# Mutating a minibinder against a Paenibacillus helix-turn-helix regulator

A valine on a target helix, with a leucine beside it and polar residues around them, marked the site for this minibinder. The target was a helix-turn-helix transcriptional regulator from Paenibacillus, possibly a single domain of it. All structures and binding outcomes described here were computed, not measured.

Target sequence: MNNNDDKGYTGVRIKEARELKRLAQEQVAVLVDTSVRHYQRIEAGQDIPNVILALEICRVLEIDPRDVEEWQDSSKRPRRRRSLE

Starting binder, 87 residues: SLEEEEREFEAAESPEEMFRIVWRVFSRYGGGDSELLRILRRMREELREGGLDEEIARELLRALFRRLMRRIRRARGEEEEEEEEEQ

The binder's fourth helix lay against this pair, target Val30 and Leu31, while its third helix met target Glu26 and Gln27. Each trial mutated the parent sequence, meaning the best binder up to that point.

## Trial 1: E35Q/E59K/L60W

Binder Glu35 grazed target Val36, binder Glu59 touched target Leu31 and formed a salt bridge with target Arg59, and binder Leu60 rested on target Gln27 and Leu31. Replacing all three was predicted to impair binding. The variant could not be placed reliably on the target. Charge reversal and tryptophan's bulk were both plausible causes.

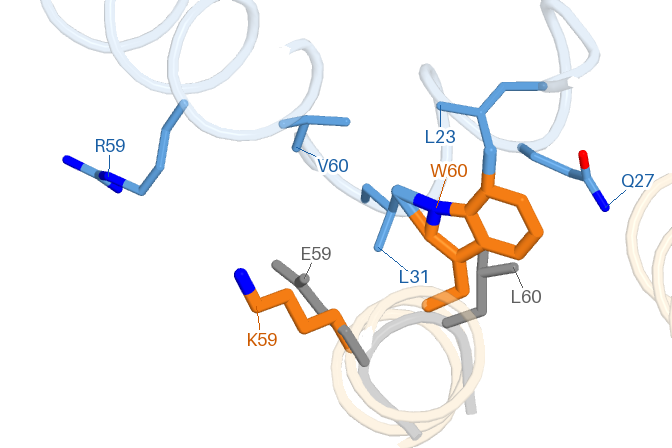
L60W and E59K, with old side chains in gray, new ones in orange, and target residues including Gln27, Leu31 and Arg59 in blue. Only one of the repeated predictions is pictured each time, with dashes for its possible hydrogen bonds; the text counts only contacts that most of the models share.

## Trial 2: R42Y/R67A

Binder Arg42, on helix 3, lightly touched target Ala24 and Gln27, while binder Arg67, on helix 4, brushed target Val30 and Thr34. The double mutation was predicted to impair binding. No dependable complex emerged, and such faint original contacts did little to explain why.

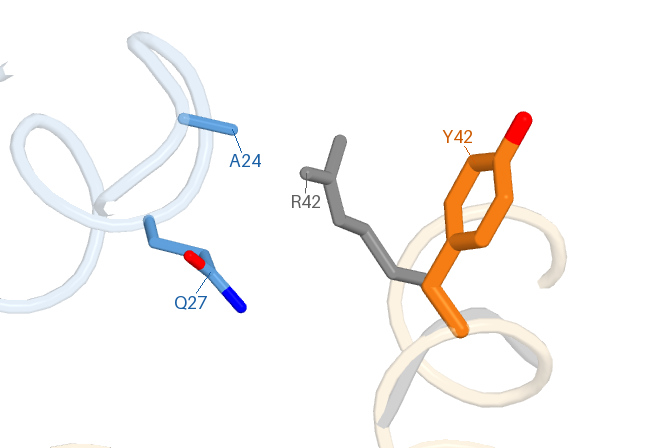
R42Y, overlaid on the parent's pose, near target Ala24 and Gln27.

## Trial 3: I39A/A63L

One mutation shrank binder Ile39, which lay against target Glu26, and the other enlarged binder Ala63, which sat on target Val30 and Leu31. Together they were predicted to impair binding. The binder's position became uncertain, perhaps through lost packing on helix 3 or crowding on helix 4.

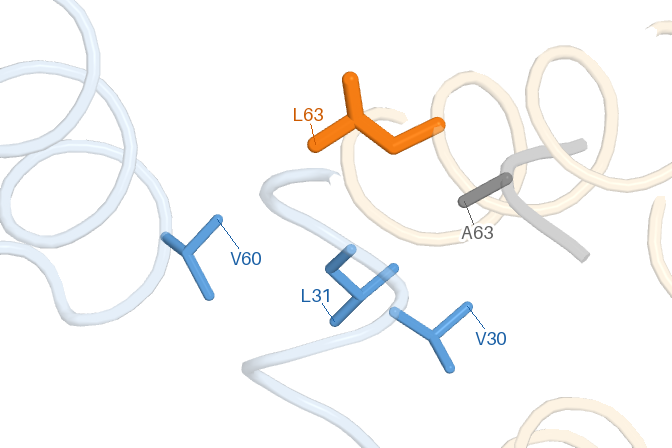
A63L beside target Val30, Leu31 and Val60.

## Trial 4: L60Y/A63W/R70Y

Aromatic residues replaced binder Leu60 and Ala63, which together covered target Gln27, Val30 and Leu31, and binder Arg70, which paired with target Asp33. This set was predicted to impair binding and gave no trustworthy arrangement. The rings may have been too large, or the salt bridge may have been missed.

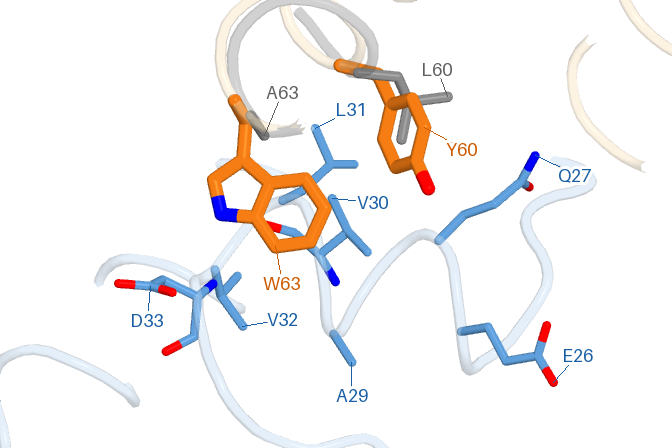
L60Y and A63W, overlaid on the parent's pose, near target Gln27, Val30 and Leu31.

## Trial 5: E46I/E59K

Binder Glu46 hydrogen-bonded to target Gln27, and binder Glu59 paired with target Arg59. Exchanging both glutamates was predicted to impair binding. The new contacts could not be established, but isoleucine's inability to form that hydrogen bond, or repulsion between lysine and arginine, could have been responsible.

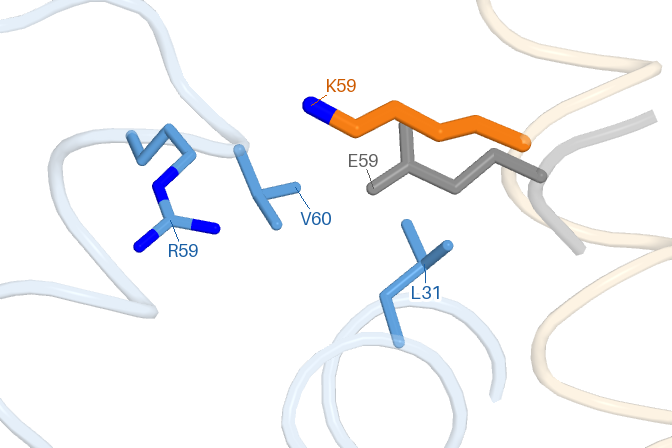
E59K near target Leu31, Arg59 and Val60.

## Trial 6: D33N/I56M

The binder's own Asp33 lay in a loop without lasting target contact, and its Ile56, on helix 4, touched target Leu23. These mutations were predicted to improve binding, and both entered the parent sequence.

Binder Met56 kept the contact with target Leu23, while binder Asn33 remained unengaged. Elsewhere, binder Arg67 gained hydrogen bonds to the backbone of target Ala29 and Thr34. Flexible methionine may have let the helix settle better, although neither mutation was tested alone.

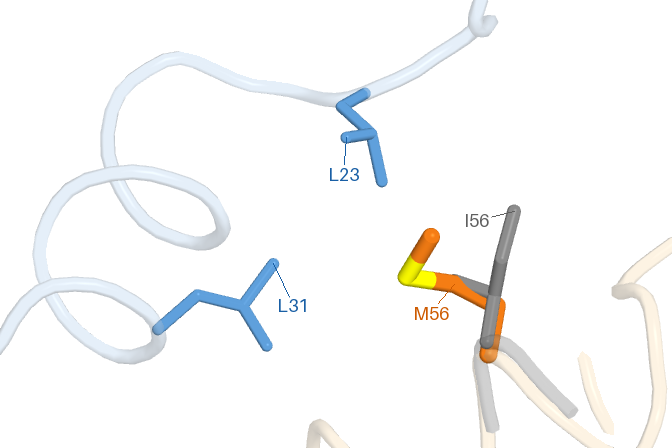
I56M beside target Leu23 and Leu31.

## Trial 7: R42Q

Binder Arg42 now rested against target Ala24. Glutamine in its place was predicted to impair binding, and the docking became unreliable. Arginine's reach, or its positive charge near target Glu26, probably mattered.

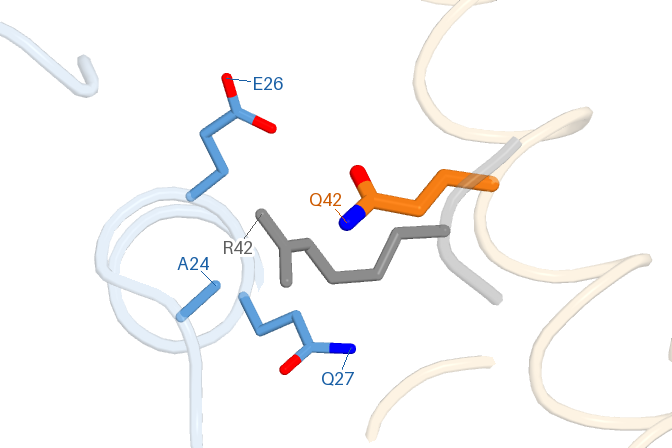
R42Q near target Ala24, Glu26 and Gln27.

## Trial 8: I39E/E46I/R70V

Binder Ile39, Glu46 and Arg70 contacted target Glu26, Gln27 and Asp33, respectively. Changing them together was predicted to impair binding severely. No credible complex was found. A likely explanation combined the loss of polar partners with a new negative charge beside target Glu26.

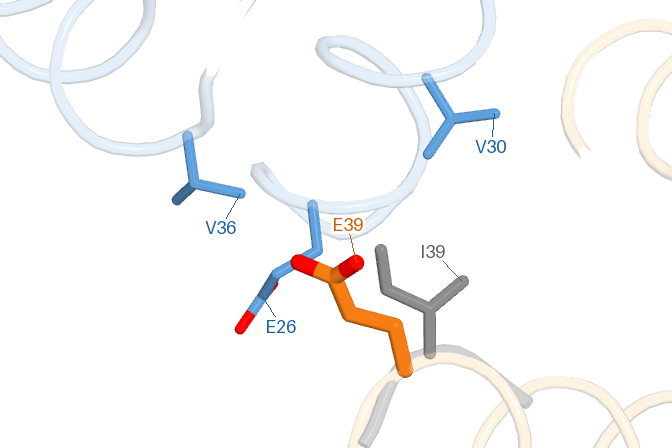
I39E, overlaid on the parent's pose, near target Glu26, Val30 and Val36.

## Trial 9: E35Q/E59K/L64M

Binder Glu35 leaned on target Val36, binder Glu59 engaged target Leu31 and Arg59, and binder Leu64 met target Val30. The combination was predicted to impair binding.

The binder's Gln35 and Met64 preserved the old contacts, and its Ile39 also reached target Val30. Binder Lys59, however, lost the salt bridge and only skimmed target Leu31, making it the leading suspect.

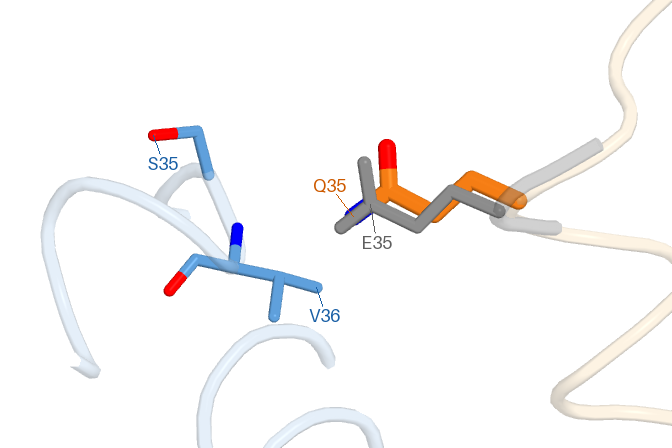
E35Q beside target Ser35 and Val36.

## Trial 10: R67N

Binder Arg67 hydrogen-bonded to the target backbone at Ala29 and Thr34, lay across target Val30, and formed a salt bridge with target Asp33. Shortening it to asparagine was predicted to impair binding. The variant had no well-defined placement, presumably because a short, neutral amide could not span those partners.

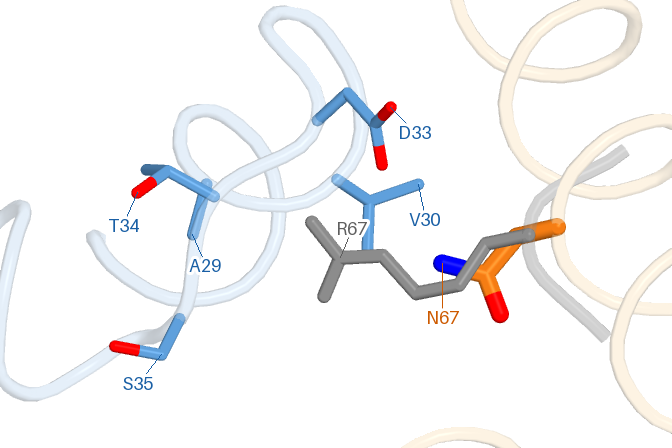
R67N near target Ala29, Val30, Asp33 and Thr34.

## Trial 11: E59N

This mutation shortened and neutralized binder Glu59, the partner of target Leu31 and Arg59. It was predicted to impair binding. Asparagine made no salt bridge and scarcely reached target Leu31. Binder Ile39 gained contact with target Val30, and binder Arg42 paired with target Glu26, but these apparently did not compensate.

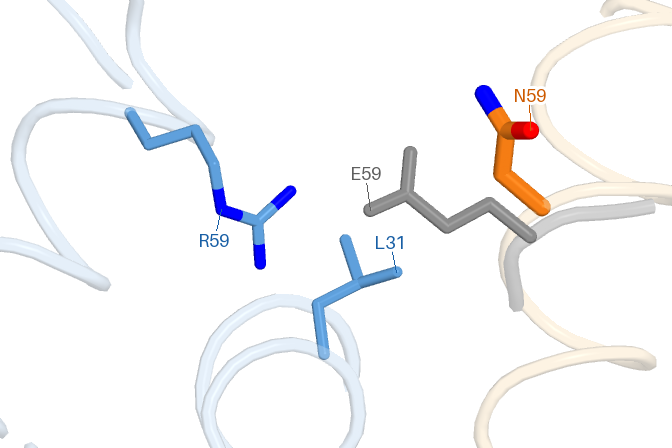
E59N beside target Leu31 and Arg59.

## Trial 12: L64I

Binder Leu64, in contact with target Val30, became its isomer isoleucine. The swap was predicted to improve binding and was carried forward. Binder Ile64 touched the same valine, but the binder shifted on the target. Branching nearer the backbone may have given a better fit, though the contacts alone did not explain the gain.

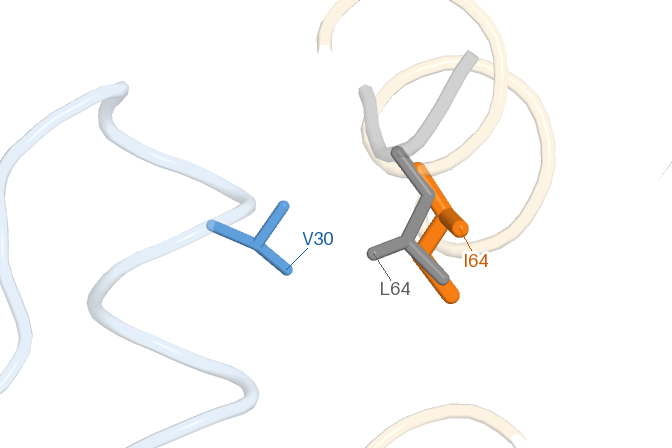
L64I beside target Val30.

## Trial 13: E35L

On helix 3, binder Glu35 lay against target Val36. Substituting leucine was predicted to impair binding. The new side chain touched target Glu26 as well as Val36, and the binder moved. That movement may have cost more than the added packing supplied, but the cause remained unclear.

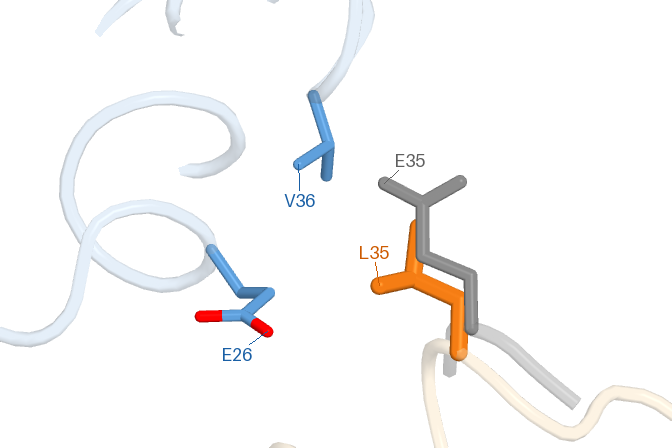
E35L near target Glu26 and Val36.

## Trial 14: E59Y

Tyrosine replaced binder Glu59, which touched target Leu31 and paired with target Arg59. This single mutation was predicted to impair binding greatly.

The tyrosine still met target Leu31 but offered target Arg59 a hydrogen bond in place of the salt bridge. Binder Arg42 gained a salt bridge to target Glu26, while binder Ala63 lost contact with target Val30. The ring's bulk probably compounded the loss of charge by disturbing nearby packing.

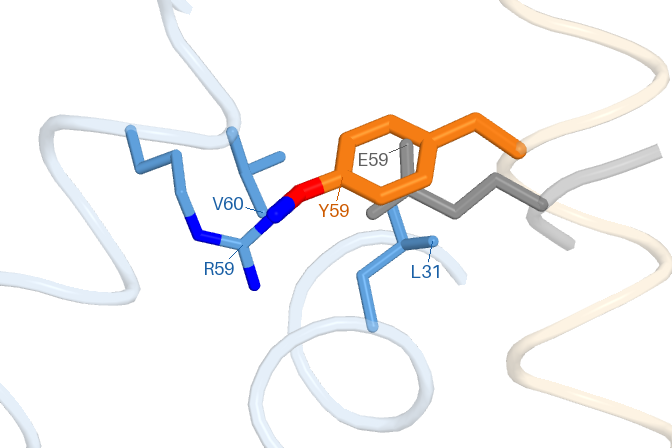
E59Y near target Leu31, Arg59 and Val60.

## Trial 15: E35L/I39L/G51T

Binder Glu35 touched target Val36, binder Ile39 touched target Glu26, and binder Gly51 sat in a loop with no persistent target contact. The triple mutation was predicted to improve binding, and this variant became the parent sequence.

Binder Leu35 contacted target Glu26 and Val36, binder Leu39 spread across target Glu26, Gln27 and Val30, and binder Thr51 found no stable partner. Binder Arg42 left target Ala24, and binder Arg67 lost its hydrogen bond to target Ala29. Since E35L alone had been unfavorable, the gain seemed to depend on its companions, plausibly through the wider reach of binder Leu39.

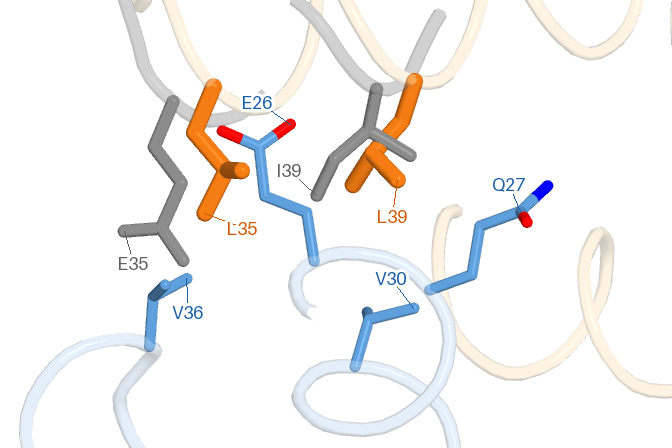
I39L and E35L near target Glu26, Gln27, Val30 and Val36.

## Trial 16: L35R/L39F/I64M

Binder Leu35 and Leu39 together covered target Glu26, Gln27, Val30 and Val36, while binder Ile64 met target Val30. Their replacement was predicted to impair binding sharply.

Binder Phe39 and Met64 kept the same partners, but binder Arg35 held none. Although binder Arg67 regained its bond to target Ala29, binder Arg38 lost a salt bridge with target Glu26, and binder Arg42 let go of target Gln27. The larger side chains may have unsettled helix 3.

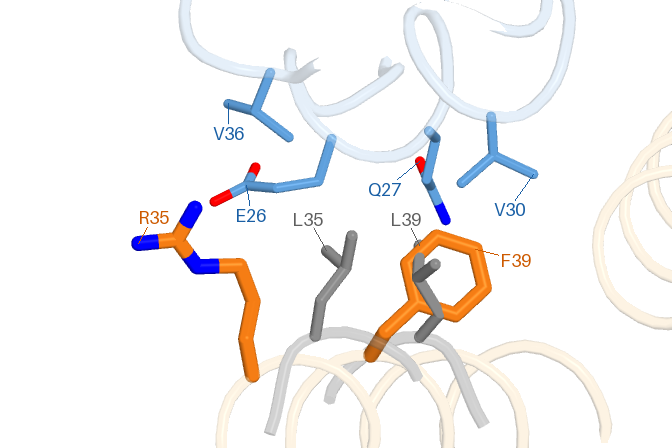
L39F and L35R near target Glu26, Gln27, Val30 and Val36.

## Trial 17: R42F/I64L

Binder Arg42 lay against target Gln27, hydrogen-bonding to it and to the backbone of target Arg22, and binder Ile64 touched target Val30. Mutating both was predicted to impair binding by a wide margin. The complex could not be modelled reliably. Phenylalanine's lack of side-chain hydrogen bonds and the reversal of L64I probably each contributed.

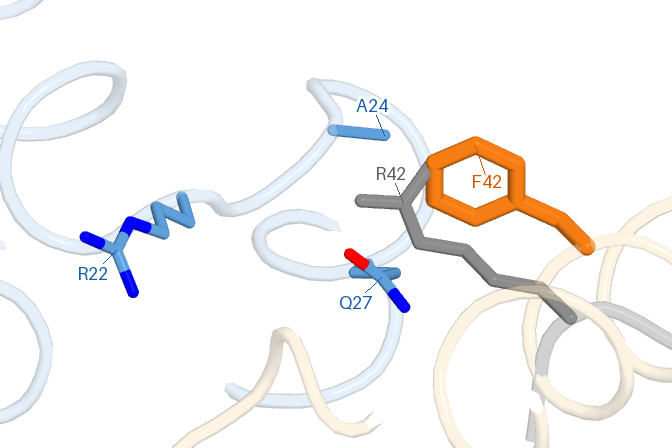
R42F near target Arg22, Ala24 and Gln27.

## The resulting design: D33N/E35L/I39L/G51T/I56M/L64I

The best design came from trial 15 and retained the mutations of trials 6 and 12. Together, these changes were predicted to improve binding greatly over the start, and the interface was modelled with confidence.

Final binder: SLEEEEREFEAAESPEEMFRIVWRVFSRYGGGNSLLLRLLRRMREELREGTLDEEMARELLRAIFRRLMRRIRRARGEEEEEEEEEQ

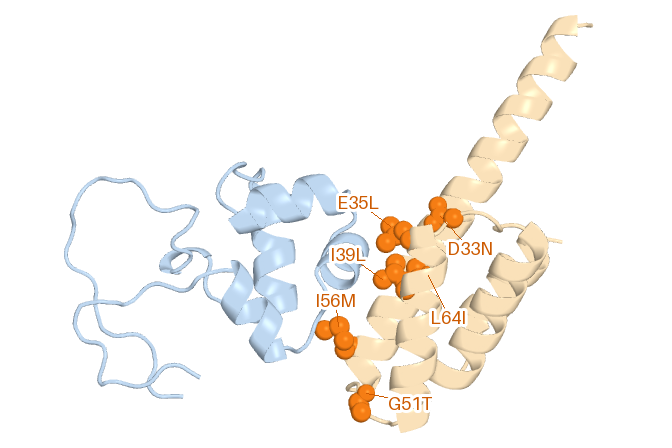
The whole final complex, with the target in pale blue, the binder in pale orange, and side chains that differ from the start as orange spheres.

## What this target wanted from a binder

The predictions favored aliphatic side chains of modest size around target Val30 and Leu31: binder Leu39, Leu60, a small Ala63, and isoleucine over leucine at position 64. Binder Met56 extended this surface to target Leu23. Binder Leu35 covered target Val36, but was favored only in combination.

Around that center, the models favored long, charged side chains. Single mutations supported binder Glu59 opposite target Arg59, binder Arg67 near target Asp33 and the Thr34 backbone, and binder Arg42 near target Gln27. Binder Arg38, Glu46 and Arg70 partnered target Glu26, Gln27 and Asp33, respectively, though none was tested alone.

The predictions argued against removing the charge at binder positions 42, 59 or 67, with tyrosine at 59 especially costly. Every variant that added an aromatic ring to the interface was predicted to bind less well, although most also carried other mutations.